# Reading a minibinder interface on a Streptomyces DUF1795 protein

The surface our binder covers spans a helix ending in aromatic residues, the faces of several strands, and loops that offer both nonpolar and acidic side chains. It belongs to a DUF1795 domain-containing protein from Streptomyces, and the binder is a helical minibinder of 74 residues.

Target sequence: MDDARPRVSESAAHDARPLKGRPRVSDAVAGISYGIPEGWTAGDEEGLIPGFTSSVTRRMDAEGGSIVLAGKGEAVTRDQLRARAESAARSNAEFFYPDGTSRVEQSRAVEVGGRPAHTVVLRTTDKETGGEGHLRLTLVSVDDSRSAFLLGVVHPAGTEEAREADAVVESAGLL

Starting binder sequence: DFERIMAIIATILELVENPGVPHEEDLAKLSKRDVDLVAGSAKAASQNPILSSKERKQFKRLYEEAEKYKKENS

The predicted pose of the binder on its target:
């Protein structure tokens, strides 16, 4: 029953979930999994920011850092997703950049494992240094009882690490 | 300076995880600028809709303690 012919449209569709073949974090509390890029390390569950249940990190030093965090939230309906995701993204930007500003670069409906989801991308600016960061939040309606979120925070913005963090968030699947 | 931001976040996490410990002693180790940053991040987390009500209250308590410290030590 195998079709040996390659299909261009299927190739494009299969690229929607990056990090194929990479090890994955399975976050049973949030009900999602996501890929671990080469050079990234999964964090342990202790010492995480409250509300987050798993993470992967590339780098944290004086010049910058890259982390993706995931966790469980309360149930969210399709009609609530945009407002909830935008508010959560702004609150998280203010958490990481309390003396900074942010602007919305993207806010759009998406799907994760066939479930409704919403992605918000912010460009943050540190007021003291003028340095810019990249923040991406995807909120997923996992089922009737819970949501999941993935939060990528990268400083500085516009780097390969920012693209890798986006790939982590975009690799999300349901468990 | 991203390292400074992450050091402030690590401090916030320790303060929130240890609610029975006096925050004033820990806040006194920080510069006035860093206490302002702690207060700002705690306020943002207290309003974050993806956190639970319990978690938001923990951050709200930290925010209020940081603001009280600032008023008493400015």
């Amino acid at each position: 029953m195998d079709d040996a012919r390659p299909r261009v449209s299927e190739s494009a569709a299969h690229d929607a979930r990056p990090l194929k073949g990479r090890p994955r974090v399975s976050d049973a509390v949030a009900g999602i999994s996501y890929g671990i890029p080469e050079g990234w390390t999964a964090g342990d569950e202790e010492g995480l920011i409250p509300g987050f249940t798993s993470s992967v990190t590339r780098r944290m030093d004086a010049e910058g850092g890259s982390i993706v965090l995931a966790g469980k939230g309360e149930a969210v309906t399709r009609d609530q997703l945009r407002a909830r995701a935008e508010s959560a993204a702004r609150s998280n930007a203010e958490f990481f950049y309390p003396d900074g500003t942010s602007r919305v670069e993207q806010s759009r409906a998406v799907e994760v494992g066939g479930r409704p989801a919403h992605t918000v991308v912010l460009r943050t600016t540190d007021k003291e240094t003028g340095g810019e960061g990249h923040l991406r939040l995807t909120l997923v309606s996992v089922d009737d009882s819970r949501s999941a979120f993935l939060l990528g925070v990268v400083h500085p913005a516009g780097t390969e690490e920012a693209r890798e963090a986006d790939a982590v968030v975009e690799s999300a699947g349901l468990l | 300076d991203f390292e400074r931001i992450m050091a402030i976040i690590a401090t916030i996490l320790e303060l929130v995880e240890n609610p029975g410990v006096p925050h004033e002693e820990d806040l006194a180790k920080l510069s006035k600028r860093d206490v302002d940053l702690v207060a700002g991040s705690a306020k943002a987390a207290s309003q974050n809709p993806i956190l639970s009500s319990k978690e938001r209250k923990q951050f709200k308590r930290l925010y209020e303690e940081a603001e009280k410290y600032k008023k008493e030590n400015s």

All structures and effects described here come from computational prediction, not measurement, and real binding may differ.

At the start, the binder's first helix runs from target M60 past F95 and F96 to I49 and P50. Its third helix crosses target F95 and P98, the following loop lies over target A88, and its fourth helix reaches target P50. Every mutation is in the binder, and each mutant is built from and compared with the best design so far.

## I9V and R33E

Q: What happens if we combine I9V in the first helix with R33E in the third?

A: The pair is predicted to be very damaging. Binder V9 still touches target F95 and F96, but position 33 trades salt bridges with target D99 and E128 for a negative charge near E128. Binder R4 also loses its bridge to E128. Repulsion is a likely cause, though the shorter valine may contribute.

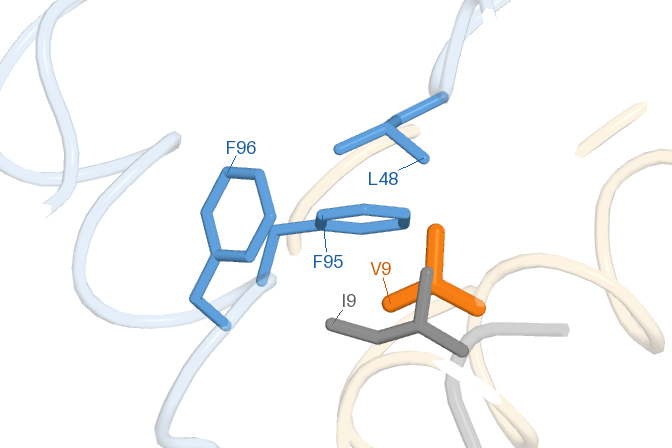
Binder I9V beside target L48, F95 and F96, with the old side chain gray, the new one orange and target residues blue. Throughout, dashed lines are the polar contacts of just the one model drawn; the description keeps to bonds found in a majority of the models.

## F2N

Q: How does F2N, at the start of the first helix, fare?

A: It is expected to reduce affinity sharply. Binder F2 lies against target M60, G64, G65 and H155. Asparagine keeps only G64, hydrogen bonding to its backbone, while binder D1 comes near the like-charged target D126. That hydrogen bond seems a poor substitute for a broad ring.

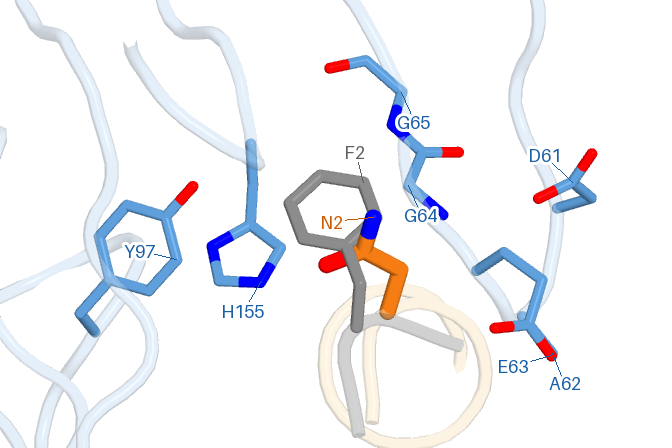
Binder F2N with target G64, G65 and H155.

## L37K and I50L

Q: What about L37K in the third helix, with I50L in the loop after it?

A: This mutant is predicted to bind better and becomes the best design so far. Binder K37 keeps the contact with target P98 and adds salt bridges to D99 and E128, although binder R33 gives up D99. Binder L50, like isoleucine, rests against target A88 and F149. Lysine plausibly suits this acidic patch, but we cannot divide the credit.

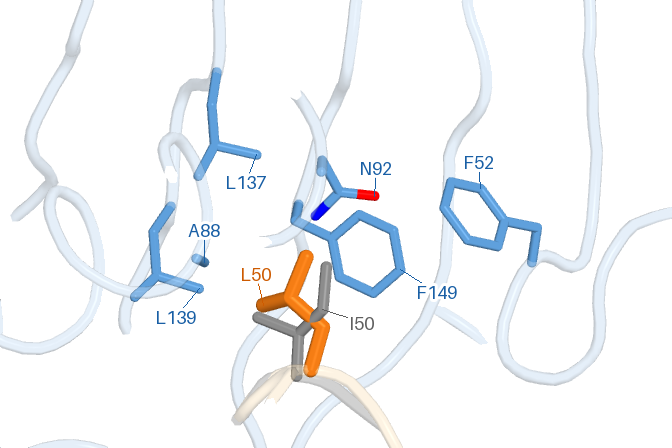
Binder I50L among target A88, L137, L139 and F149.

## F2H

Q: With K37 and L50 carried forward, what does F2H do?

A: It ranks worse. Histidine at binder position 2 keeps target G64, G65 and H155 but loses the nonpolar M60 and V153. Along the same helix, binder M6 leaves target F96. A smaller, more polar ring probably fills this site less well.

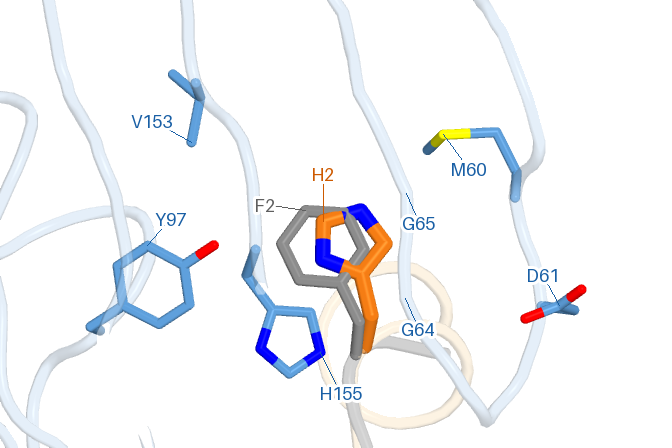
Binder F2H with target M60, G65, V153 and H155.

## I5V and G40D

Q: Suppose we make I5V in the first helix and G40D in the third?

A: Expect reduced affinity. Shortened to valine, binder position 5 keeps target Y97 but loses F96. Binder G40 only grazed target P98, whereas aspartate brings a negative charge near D99. Lost packing, repulsion or both could be responsible.

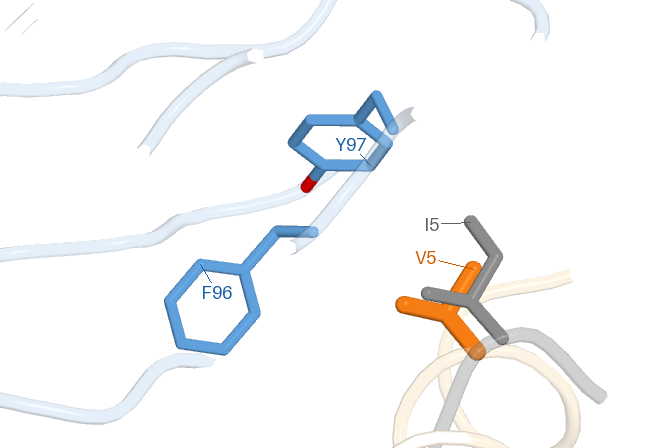
Binder I5V beside target F96 and Y97.

## L13V

Q: What follows from L13V, a shorter side chain in the first helix?

A: The mutation is predicted to be advantageous, and V13 joins K37 and L50 in the best design so far. Both leucine and valine contact target I49 and P50, so the contacts do not explain the gain. Perhaps the compact side chain fits this loop more comfortably.

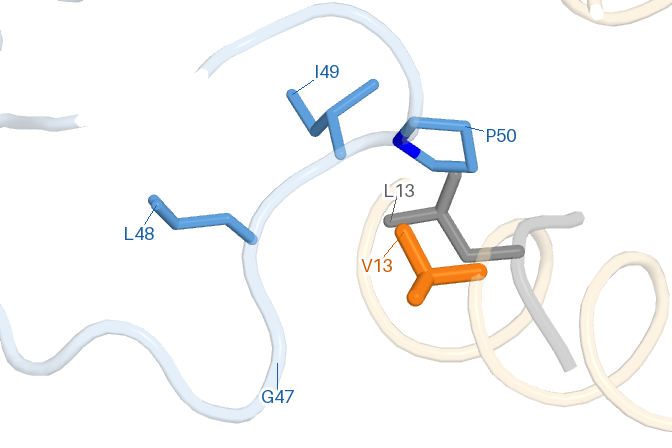
Binder L13V beside target I49 and P50.

## F59E

Q: How does the fourth helix respond to F59E?

A: The mutant is predicted to bind far worse. Binder F59 rests against target P50, which glutamate scarcely reaches, and binder V13 loses P50 as well. Aromatic rings pair well with proline, and a flexible polar side chain probably cannot provide the same cover.

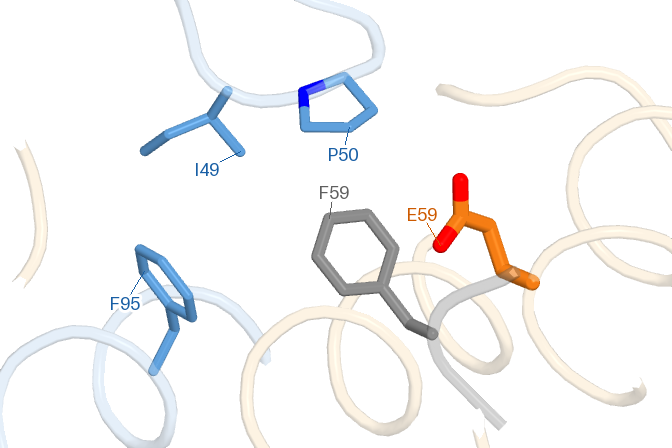
Binder F59E with target I49, P50 and F95.

## I8L and E17K

Q: What do I8L and E17K, both in the first helix, do together?

A: They are predicted to be tolerated, with no clear change, and are not carried forward. Binder position 8 has no consistent target contact either way. Position 17 brushes target L48 and P50 as glutamate, and E46 and L48 as lysine. Such marginal contact may explain why even a charge reversal matters little.

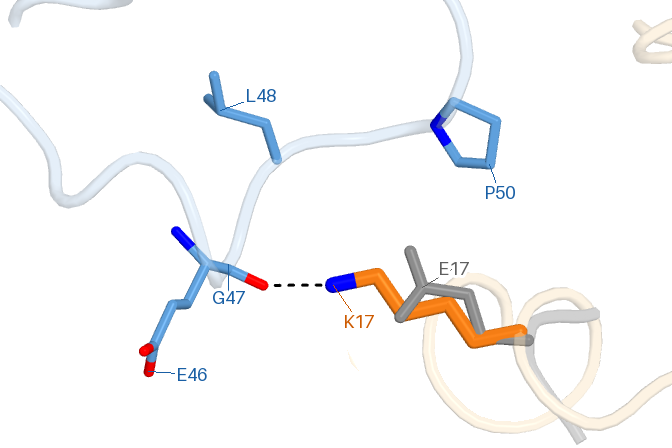
Binder E17K near target E46, L48 and P50.

## A45G and F59Q

Q: And if A45G in the third helix accompanies F59Q in the fourth?

A: A large loss of affinity is expected. Without its methyl group, binder position 45 hardly meets target F95, and Q59 only skims target P50 and F95. Glutamine is uncharged, so losing the ring could be the problem it shares with F59E, although glycine may also contribute.

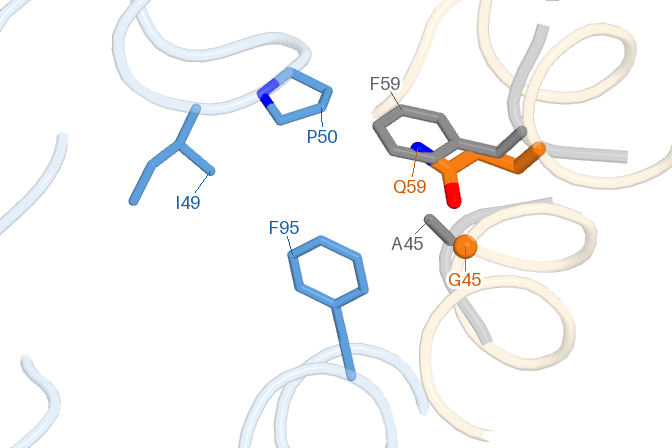
Binder F59Q and A45G with target I49, P50 and F95.

## A44G and Q58M

Q: What comes of A44G in the third helix and Q58M in the fourth?

A: The mutant ranks about the same and is not kept. Binder A44 sits against target E94 and F95, which glycine only brushes. Meanwhile binder position 58, previously without a steady partner, reaches target P50 as methionine. A loss and a gain may cancel, or both may be minor.

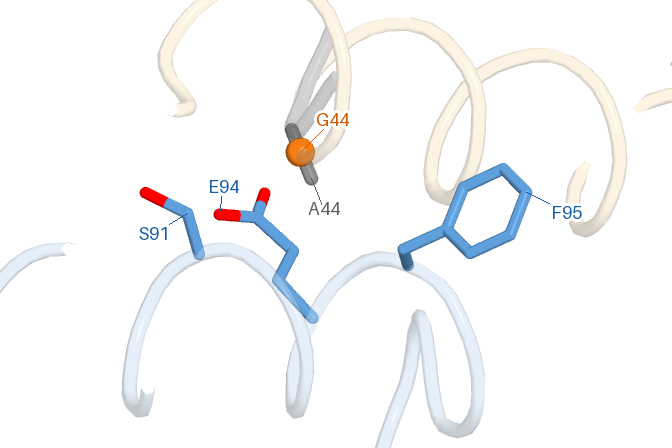
Binder A44G with target S91, E94 and F95.

## L50K and E55K

Q: What if we introduce lysines through L50K in the loop and E55K in the fourth helix?

A: This is predicted to be severely damaging. Beforehand, binder L50 nestles against target A88, L137 and F149, and binder E55 hydrogen bonds to the backbone of target G51. The mutant cannot be placed reliably, so its contacts are unknown. Burying a charge among those nonpolar residues would be costly, and lysine cannot accept the hydrogen bond.

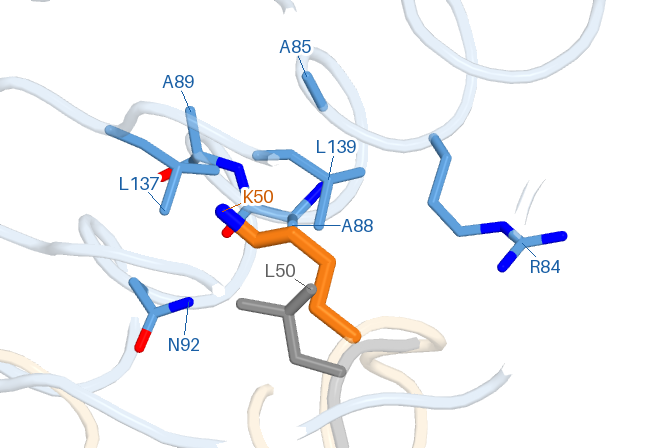
Binder L50K, overlaid on the earlier design's pose, with target A88, N92, L137 and L139.

## K37R and E55D

Q: How do K37R and E55D, which both preserve charge, compare?

A: Predicted binding is essentially unchanged, and neither is kept. Binder R37 still touches target P98, swaps the D99 salt bridge for bridges to D126 and E128, and hydrogen bonds to the F96 backbone. Binder D55 loses the hydrogen bond to target G51 but contacts P50. The acidic patch appears to accept either positive side chain.

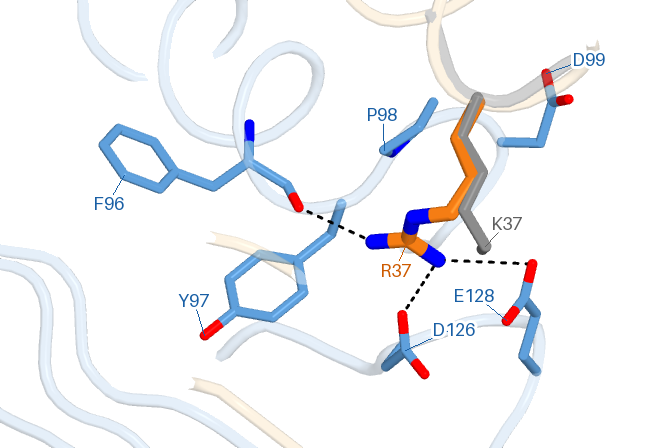
Binder K37R with target F96, P98, D99, D126 and E128.

## D1E and L50K

Q: What happens when L50K is paired with D1E at the binder's N terminus?

A: The mutant ranks far worse, and again no trustworthy binding arrangement emerges. Binder D1 had only glancing contact with target A62, T129 and H155, and glutamate is a mild substitution. Suspicion therefore falls on lysine in the nonpolar site of L50, though L50K is never tested alone.

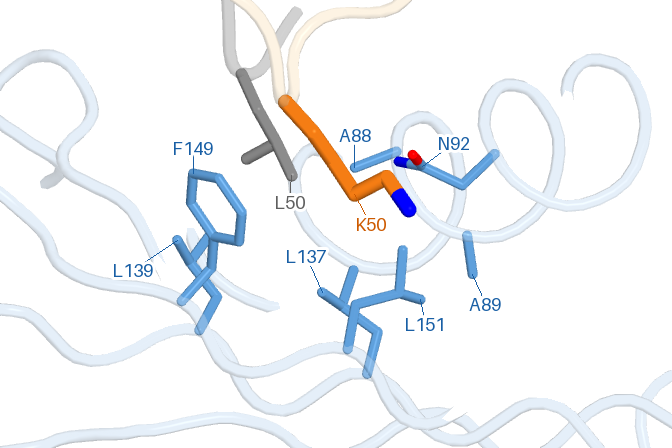
Binder L50K, overlaid on the earlier design's pose, with target A88, L137, F149 and L151.

## V13L and A44N

Q: Where do V13L, restoring the original leucine, and A44N take us?

A: They are expected to reduce affinity greatly. Binder L13 now contacts target L48 and I49 instead of I49 and P50. Binder N44 hydrogen bonds to the backbone of target E94 but loses F95. Undoing L13V probably costs something, and asparagine may add to that.

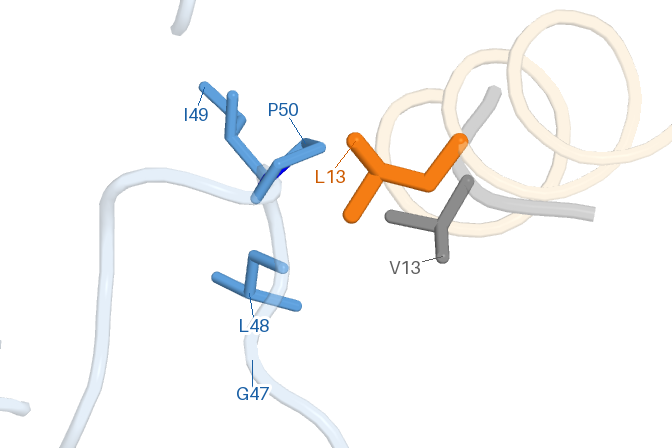
Binder V13L with target L48, I49 and P50.

## E3H and A45H

Q: What do histidines do in the first and third helices, as E3H and A45H?

A: The mutant is predicted to bind worse. Binder position 3 keeps touching target D61 and A62, while a hydrogen bond to the A62 backbone gives way to one between its own backbone and that of D61. Binder H45 still meets target F95. These similar contacts leave the loss unexplained, though histidine may be too bulky for alanine's place.

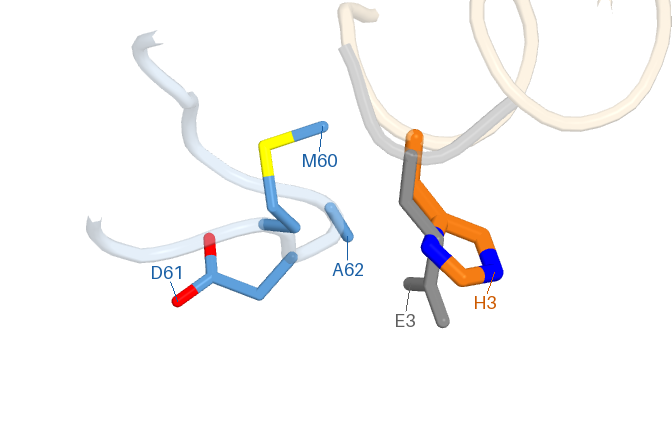
Binder E3H with target M60, D61 and A62.

## F2L and E3N

Q: How about the neighboring mutations F2L and E3N?

A: Together they are predicted to be damaging. Binder L2 keeps target M60, G65, S66 and V153 but loses G64, I67 and H155. Binder N3 keeps target D61 but loses A62 and its hydrogen bond. Nonpolar character alone may not replace the reach of phenylalanine, though E3N could share the blame.

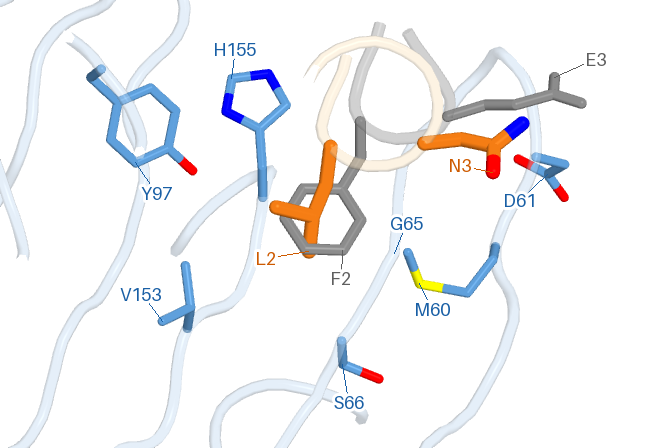
Binder F2L and E3N with target M60, D61, G65, V153 and H155.

## A45E and E55S

Q: What results from A45E in the third helix and E55S in the fourth?

A: Predicted binding is much worse. Binder E45 still contacts target F95, placing a charge against an aromatic ring, while binder S55 loses the hydrogen bond to target G51. The E55D mutant lost that bond too and held its rank, which points toward A45E without proving it.

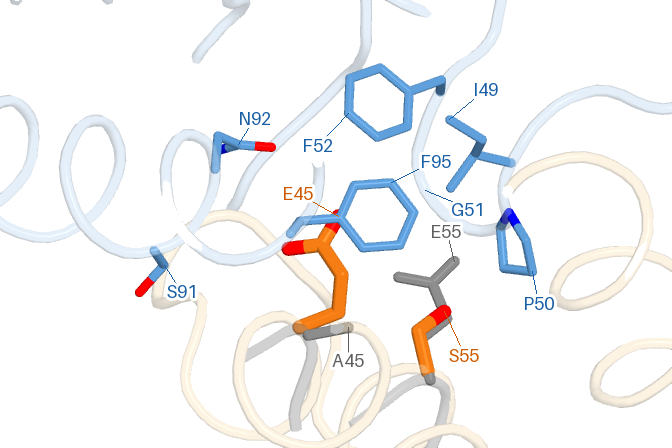
Binder A45E and E55S with target P50, G51 and F95.

## Q47T and P49D

Q: What about Q47T at the end of the third helix, with P49D in the loop?

A: The pair ranks worse. Binder Q47 only brushed target S91, and threonine has no lasting contact. Binder P49 lay along target R84, S87 and A88, whereas aspartate just grazes R84 and forms no salt bridge. Proline's packing, and perhaps its rigidity, seem the more important loss.

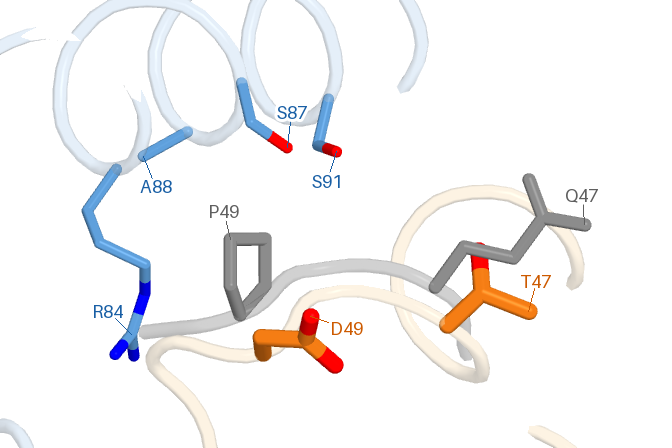
Binder P49D and Q47T with target R84, S87, A88 and S91.

## What this target wants from a binder

The best design overall carries L13V, L37K and I50L. It is predicted to bind better than the start, with a confidently modelled interface.

Final binder sequence: DFERIMAIIATIVELVENPGVPHEEDLAKLSKRDVDKVAGSAKAASQNPLLSSKERKQFKRLYEEAEKYKKENS

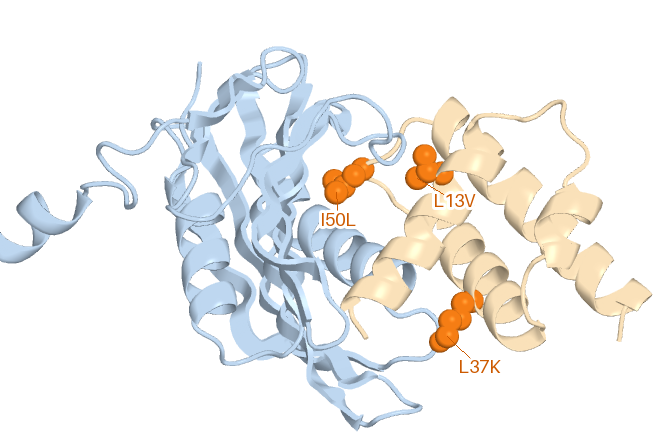
The whole final complex, with the target pale blue, the binder pale orange and side chains that differ from the start as orange spheres.

The predictions favor well-fitted nonpolar side chains across most of this surface. The clearest cases are phenylalanine at binder position 2, over target M60, V153 and H155, phenylalanine at 59 against target P50, and valine rather than leucine at 13.

Evidence from paired mutations is less direct. It supports binder I5, I9 and a small A45 around target F95 and F96, binder P49 along the target helix, and leucine at binder position 50 against target A88, L137 and F149. Near target D99 and E128, the predictions favor positive charge, with arginine at binder position 33 and lysine or arginine at 37. Binder positions 8 and 17 appear permissive.

They argue against acidic residues at binder positions 33 and 40, charges at 45 and 50, and polar replacements for F2 or F59, even when a new hydrogen bond appears.